The target is a lipoate–protein ligase from Methanomassiliicoccales.

Target sequence: MERRVRVAGGKTLVLDVDCQGEEVVRIRISGDFFFYPEEGLAKLESFLVEEKVWKANDPGAIIADYLSENDLRAVGFGPSDLAFLLRGSKC

Starting antibody Fv, numbered sequentially along each chain: VH: QITLKESGPTLVKPTQTLTLTCTVSGFSLTSYYMNWIRQPPGKALEWLGVIGPEALELYNAAFMSRLTITKDNSKNQVVLTMNNMDPVDTATYYCARQSPENNLYAFDYWGQGTLVTVSS VL: DIQMTQSPSSLSASVGDRVTITCKASQDIDSKLAWYQQKPGKAPKLLIYDASTRATGVPDRFSGSGYGTDFTFTISSLQPEDIATYFCQQTYDPVTTFGQGTKLEIK

Predicted starting complex, target first:
Amino acid sequence: MERRVRVAGGKTLVLDVDCQGEEVVRIRISGDFFFYPEEGLAKLESFLVEEKVWKANDPGAIIADYLSENDLRAVGFGPSDLAFLLRGSKC
Amino acid sequence: QITLKESGPTLVKPTQTLTLTCTVSGFSLTSYYMNWIRQPPGKALEWLGVIGPEALELYNAAFMSRLTITKDNSKNQVVLTMNNMDPVDTATYYCARQSPENNLYAFDYWGQGTLVTVSS
Amino acid sequence: DIQMTQSPSSLSASVGDRVTITCKASQDIDSKLAWYQQKPGKAPKLLIYDASTRATGVPDRFSGSGYGTDFTFTISSLQPEDIATYFCQQTYDPVTTFGQGTKLEIK
């Protein structure tokens, strides 16, 4: 599943969800944004899958806490935007 | 005192561009998702798209090629632009507020709606 | 997209009757379903969200239930002012979709 959205300034954010059968096995976040440090994006992507964050009661809060606890920053989207895009993730 | 009001009513000709403005009060556009929905006469509601607190935009795939939603937070305005209008696009158009609460996402406040007529 | 199918398309009932409307999702949407009332010539009004939670100021006679794919909206004792079209909305996916509506008339 791919979900492409536009963000301020005509930039693009893309969420890709990969499945094996009915199970989500990978989430990828790409597009026009900064993520600091760069290596942290893959860790966030793995965290989202490992903890099934899209199934939680408050995915935005979980994402915000993860970013803060690991000294990660995103510019171009926020934790609530990512939680919004993760809604309805399924295989 | 939460209010939403769409501009109009509007008459456009086929192929022309529709521009609708939703003016809001009683809340900040930096805190809510804002949606556009339309309802053709006697038919079901059809979601068009949404603009988020940080201006993230998501559109119905059927309209994505000709639809743009923008906003001006300081003017409390959300603007729908739809290109290449056709008579089948005749409908009442609504703006609606969407709560960002994780378990709520329903549209808790709607504008009164505005009739858009597309005819020669 | 997630399709929402309502039943019945219309119904006629007497004041005081119990009225039931159903909504079926084309896939599992957990509890992420809202119900709206739309009176002729007016904008929709939110009645129920998260399948069963009444919005502020909504009378107790309106209720909702369900989980997964099958949802029910009930008016326990129909009042004259309840003449409207009622529709459901899945709020599970950001690409939200509505049921086709159920027109309720008083006989």

All structures and binding effects described here are predicted by computation, not measured in a laboratory.

## Round 1: Heavy-chain N102T

Heavy-chain Asn102, in CDR-H3, only grazes target Asn57 and Asp58. What does N102T do?

Prediction: The variant ranks about the same, and the start remains the running best. Threonine hydrogen-bonds to the backbone of target Ala56, apparently for little net gain.

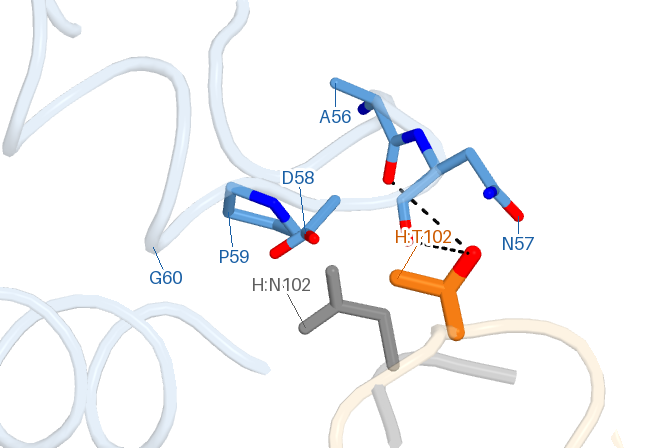
Heavy-chain N102T near target Ala56, Asn57 and Asp58, with the old side chain gray, the new one orange and target residues blue. Each close-up shows one of several predicted models, with close polar atoms joined by dashes; a bond that most other predictions lack is treated as absent in the text.

## Round 2: Heavy-chain A55K

Heavy-chain Ala55, in CDR-H2, brushes target Arg6, Val7 and Ala8. How does the much longer side chain of A55K fare?

Prediction: Expected affinity is essentially unchanged, so the mutation is dropped. Lysine meets target Gly76 and Phe77, and its backbone bonds to target Ala8 and Asp81. Lost packing between heavy-chain Glu57 and target Arg6 may offset these gains.

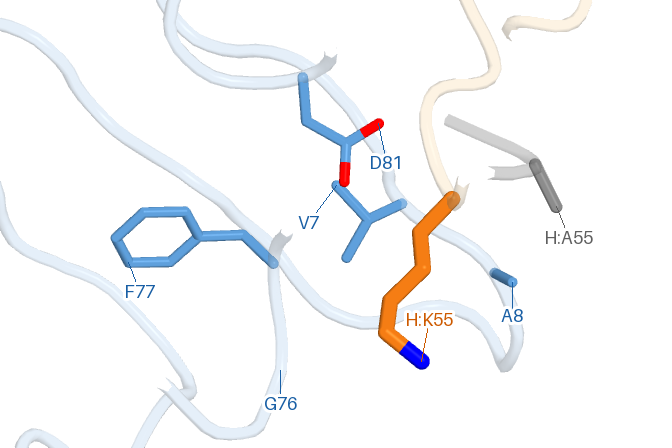
Heavy-chain A55K near target Ala8, Gly76, Phe77 and Asp81, with the old binder laid onto the new pose.

## Round 3: Heavy-chain Y33H

Heavy-chain Tyr33, in CDR-H1, rests against target Phe84. What happens when Y33H changes the ring?

Prediction: This is expected to enhance affinity greatly, giving a new running best. Histidine keeps that contact and hydrogen-bonds to target Asp81, while heavy-chain Pro53 and Glu54 gain contacts with target Ser80. Removing the projecting tyrosine hydroxyl may let CDR-H2 settle against the target helix.

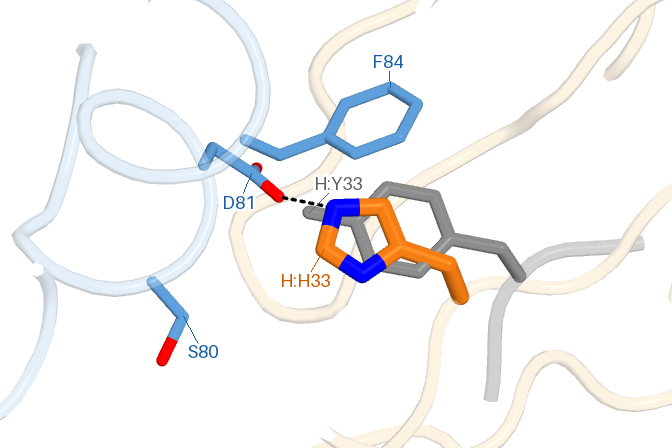
Heavy-chain Y33H with target Ser80, Asp81 and Phe84.

## Round 4: Heavy-chain E54S and E101S

Heavy-chain Glu54 lies against target Gly78 and hydrogen-bonds to target Ser80 and Asp81, despite sharing the latter's charge. Heavy-chain Glu101 sits near another acid, target Asp58. What follows when E54S and E101S remove both charges?

Prediction: The pair ranks far worse and is discarded. Heavy-chain Ser54 still bonds to target Asp81 but loses the other contacts, and heavy-chain Ser101 has no lasting partner. The lost hydrogen bonds may outweigh any relief of repulsion, though neither mutation is isolated.

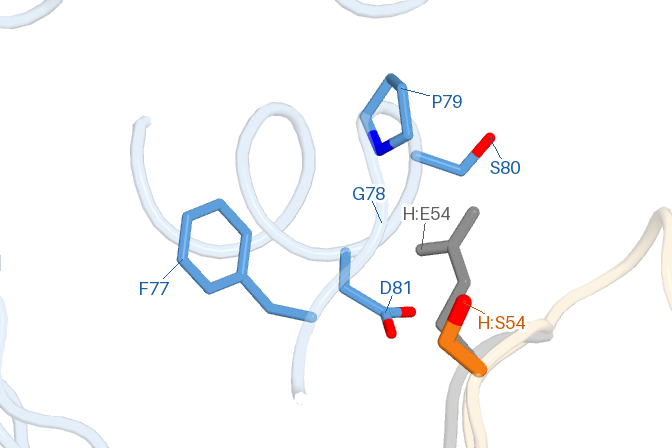
Heavy-chain E54S with target Gly78, Ser80 and Asp81.

## Round 5: Heavy-chain A106P and light-chain Y92L

Heavy-chain Ala106, in CDR-H3, makes no consistent target contact. Light-chain Tyr92, in CDR-L3, leans on target Gly88 and shares a backbone hydrogen bond with it. How do A106P and Y92L fare together?

Prediction: The calculation favors them, and both enter the running best. Leucine keeps the packing without the bond. Proline stays off the target, but heavy-chain Asn103 now bonds to the backbone of target Trp54, Ala56 and Asn57. Proline may be shaping CDR-H3, although the credit cannot be divided.

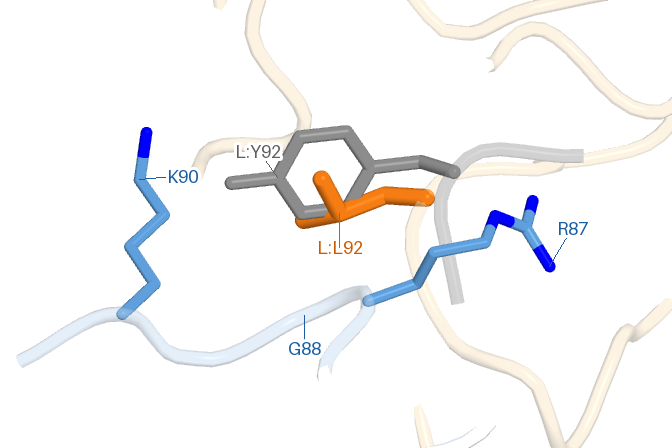
Light-chain Y92L with target Arg87, Gly88 and Lys90.

## Round 6: Heavy-chain V50F and A55N

Heavy-chain Val50, in CDR-H2, touches target Phe84, and the backbone of heavy-chain Ala55 now bonds to target Asp81. What comes of enlarging both with V50F and A55N?

Prediction: The modelled interaction gets weaker, and neither is kept. Both contacts persist, so they do not explain the decline.

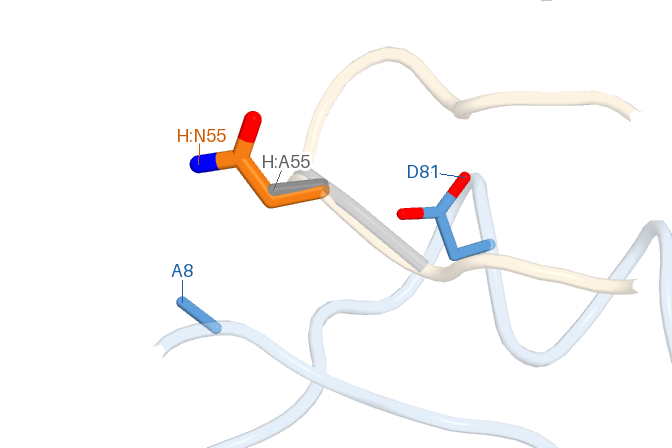
Heavy-chain A55N with target Ala8 and Asp81.

## Round 7: Heavy-chain A55G and light-chain L92D

Heavy-chain Ala55 holds target Asp81 through its backbone, while light-chain Leu92 rests on target Gly88. Where do A55G and L92D lead?

Prediction: This variant is expected to be a stronger binder and becomes the running best. Glycine preserves the backbone bond, and aspartate trades its old contact for a salt bridge with target Lys90. Charge pairing is a plausible reason, but glycine's backbone freedom may also contribute.

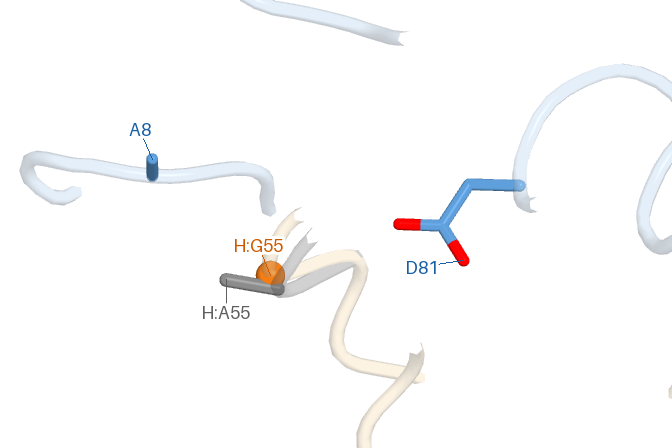
Heavy-chain A55G with target Ala8 and Asp81.

## Round 8: Heavy-chain G52Y and G55P

Heavy-chain Gly52 just reaches target Asp81, to which the backbone of heavy-chain Gly55 bonds. How does CDR-H2 respond to G52Y and G55P?

Prediction: The calculation strongly disfavors the pair, and the glycines stay. No reliable bound structure emerges, so crowding by tyrosine or backbone strain from proline can only be conjectured.

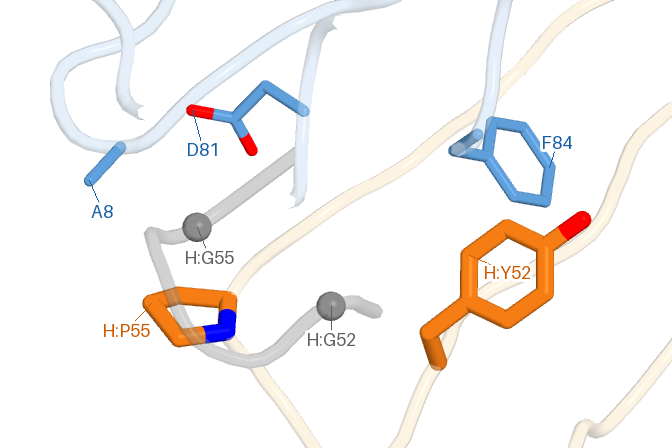
Heavy-chain G52Y and G55P with target Ala8, Asp81 and Phe84.

## Round 9: Heavy-chain L56K and light-chain P94W

Heavy-chain Leu56 nestles among target Val5, Asp81, Phe84 and Leu85. Light-chain Pro94 meets target Arg3, Phe84, Leu85 and Arg87. What should we expect from L56K and P94W?

Prediction: They are expected to reduce affinity sharply and are set aside. The antibody cannot be placed with confidence. A charge on this largely hydrophobic patch, or a bulky ring replacing compact proline, could be responsible.

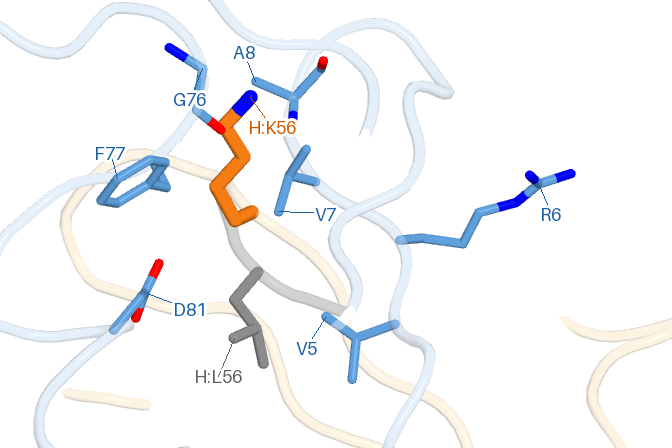
Heavy-chain L56K near target Val5, Val7 and Asp81, with the variant laid onto the earlier design's pose.

## Round 10: Heavy-chain M34V and E54S

Heavy-chain Met34, in CDR-H1, has no regular target partner, whereas heavy-chain Glu54 engages target Gly78, Ser80 and Asp81. What if M34V accompanies E54S?

Prediction: The modelled interaction gets much weaker, and the running best stands. Serine retains only a backbone bond to target Asp81, and heavy-chain Pro53 leaves target Ser80. Serine seems too short, though valine could also act indirectly.

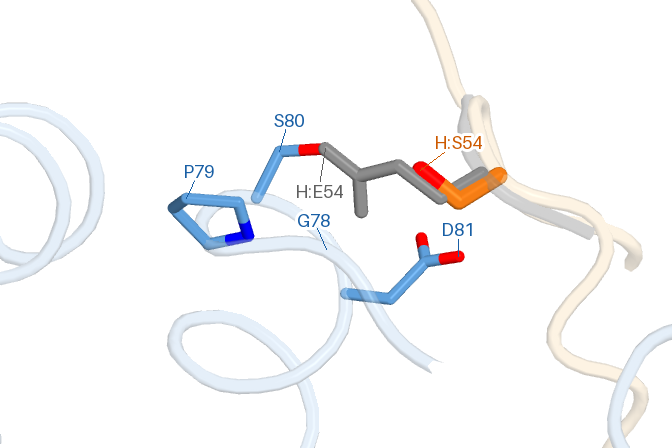
Heavy-chain E54S with target Gly78, Pro79, Ser80 and Asp81.

## Round 11: Heavy-chain H33Y

Heavy-chain His33 bonds to target Asp81 and touches target Phe84. What does restoring tyrosine with H33Y do now?

Prediction: It ranks worse, so histidine stays. Tyrosine still meets target Phe84 but bonds instead to the backbone of target Ser80, while heavy-chain Pro53 and Glu54 lose contacts. The longer side chain probably displaces these neighbors.

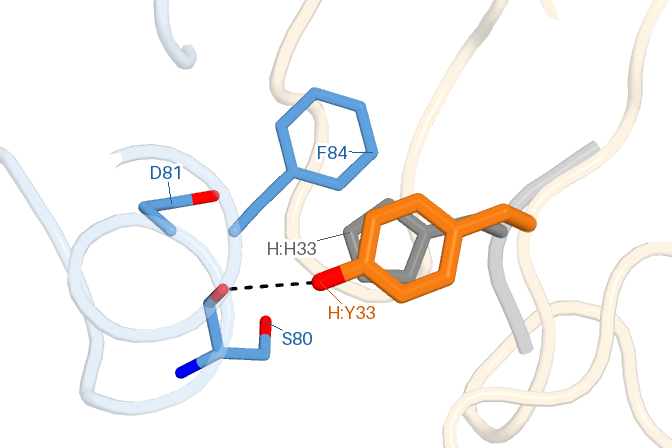
Heavy-chain H33Y with target Ser80, Asp81 and Phe84.

## Round 12: Heavy-chain V50M and N102T

Heavy-chain Val50 adjoins target Phe84, and heavy-chain Asn102 skims target Asn57. How do V50M and N102T compare?

Prediction: The result is expected to be a weaker binder and is not kept. Both contacts remain, but heavy-chain Leu56 loses target Phe84. Because N102T alone is neutral on the starting design, methionine's extra length is the likelier cause.

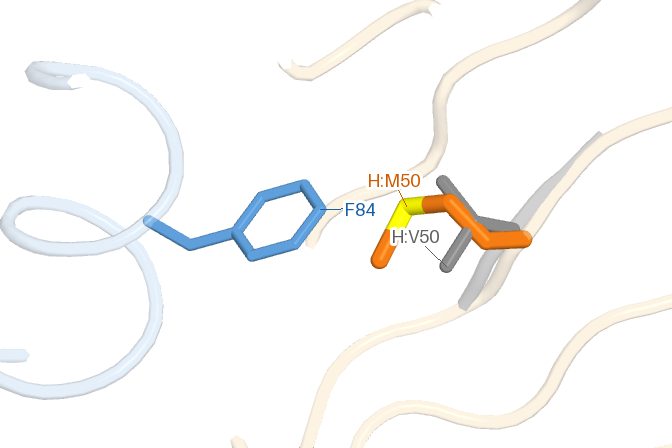
Heavy-chain V50M with target Phe84.

## Round 13: Heavy-chain H33F

Heavy-chain His33 offers a ring to target Phe84 and a hydrogen bond to target Asp81. What happens when H33F makes that ring nonpolar?

Prediction: The ranking hardly moves, and the running best keeps histidine. Phenylalanine retains the packing without the bond. This suggests that the bond is dispensable and that tyrosine's drawback is its hydroxyl.

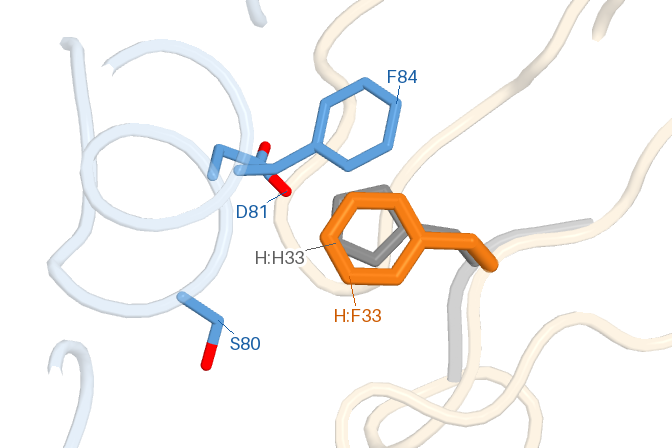
Heavy-chain H33F with target Ser80, Asp81 and Phe84.

## Round 14: Heavy-chain E54S and N102G

Heavy-chain Glu54 grips target Gly78, Ser80 and Asp81, while heavy-chain Asn102 scarcely reaches target Asn57. What is the effect of E54S with N102G?

Prediction: The pair is disfavored by the calculation and dropped. Both new residues make only glancing contact. Serine's third appearance in a declining variant points to the loss of glutamate as the shared cause.

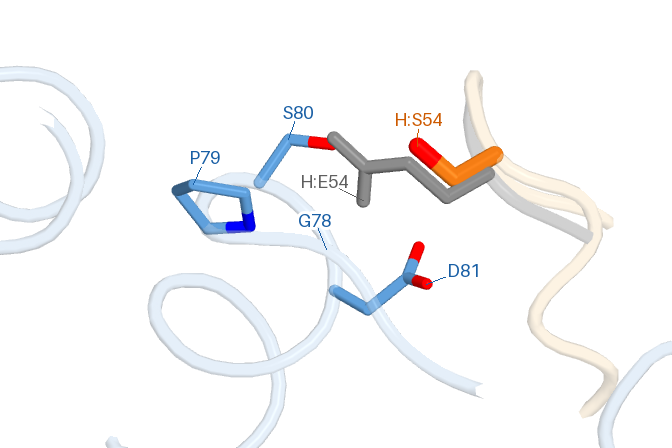
Heavy-chain E54S beside target Gly78, Ser80 and Asp81.

## Round 15: Heavy-chain E54D and L56I

Heavy-chain Glu54 bonds to both the side chain and backbone of target Ser80, and heavy-chain Leu56 covers target Val5, Phe84 and Leu85. Do the conservative mutations E54D and L56I matter?

Prediction: Together they are expected to reduce affinity, so neither carries forward. Isoleucine keeps leucine's contacts and adds target Val7. Aspartate keeps the backbone bonds but misses the side chain of target Ser80. Shorter reach may be the cost, though isoleucine's branching cannot be excluded.

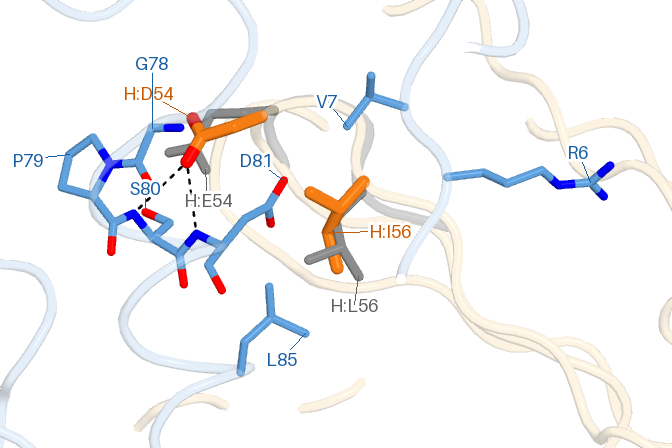
Heavy-chain E54D and L56I with target Val7, Ser80, Asp81 and Leu85.

## Round 16: Heavy-chain N103S and light-chain D93G

Heavy-chain Asn103 bonds to the backbone of target Trp54, Ala56 and Asn57. Light-chain Asp93 forms a salt bridge with target Arg3. What do N103S and D93G bring?

Prediction: The variant ranks worse, leaving the running best unchanged. Serine bonds to target Asn57 and Arg87 but loses target Trp54 and Ala56, and glycine gives up the salt bridge. Either loss could account for the result.

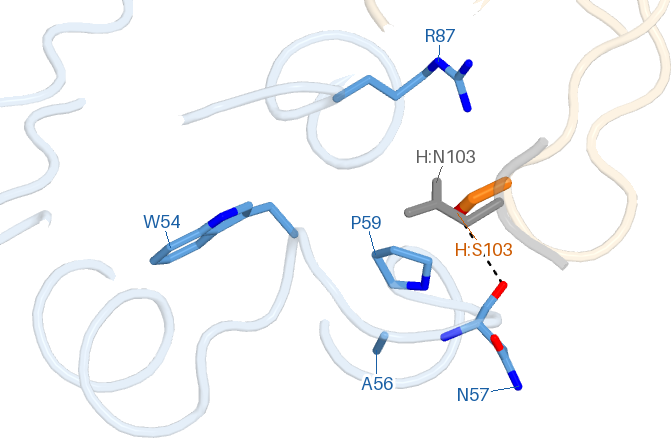
Heavy-chain N103S with target Trp54, Ala56, Asn57 and Arg87.

## Round 17: Heavy-chain E54N and light-chain V95W

Heavy-chain Glu54 bonds to the backbone of target Ser80 and Asp81, and light-chain Val95 lightly touches target Arg3. How does the calculation treat E54N with V95W?

Prediction: It strongly disfavors them, and both are rejected. Tryptophan reaches target Arg3, Val5 and Leu85, but light-chain Pro94 loses target Arg3, and asparagine lacks those bonds to the target backbone. The missing carboxylate, the added bulk or both may be responsible.

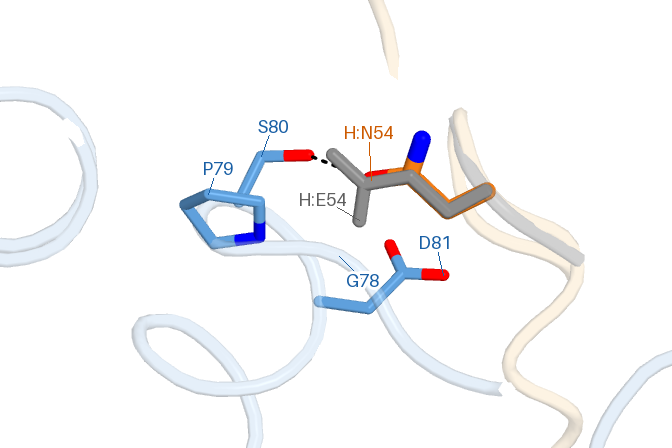
Heavy-chain E54N with target Gly78, Ser80 and Asp81.

## The final design

The overall best comes from round 7 and ranks far better than the start. It carries heavy-chain Y33H, A55G and A106P, plus light-chain Y92D.

Final sequence: VH: QITLKESGPTLVKPTQTLTLTCTVSGFSLTSYHMNWIRQPPGKALEWLGVIGPEGLELYNAAFMSRLTITKDNSKNQVVLTMNNMDPVDTATYYCARQSPENNLYPFDYWGQGTLVTVSS VL: DIQMTQSPSSLSASVGDRVTITCKASQDIDSKLAWYQQKPGKAPKLLIYDASTRATGVPDRFSGSGYGTDFTFTISSLQPEDIATYFCQQTDDPVTTFGQGTKLEIK

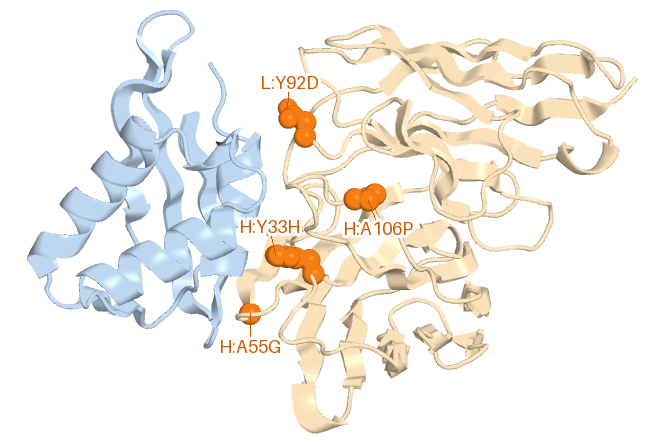
The final complex, with the target pale blue, the binder pale orange and side chains that differ from the start as orange spheres.

## What does this target want?

The predictions favor compact hydrophobic residues around target Phe84: heavy-chain Val50 and Leu56 and light-chain Pro94. Beside them, heavy-chain position 33 does best with histidine or phenylalanine.

They also favor polar side chains that reach the target backbone: heavy-chain Glu54 at target Ser80 and Asp81, despite the like charge, and heavy-chain Asn103 at target Trp54 and Ala56. Light-chain Asp92 and Asp93 complement target Lys90 and Arg3, respectively.

The clearest thing to avoid is tyrosine at heavy-chain position 33. On the less direct evidence of paired mutations, the predictions also disfavor shortening heavy-chain Glu54, restricting the CDR-H2 glycines, and adding bulk or charge around target Phe84.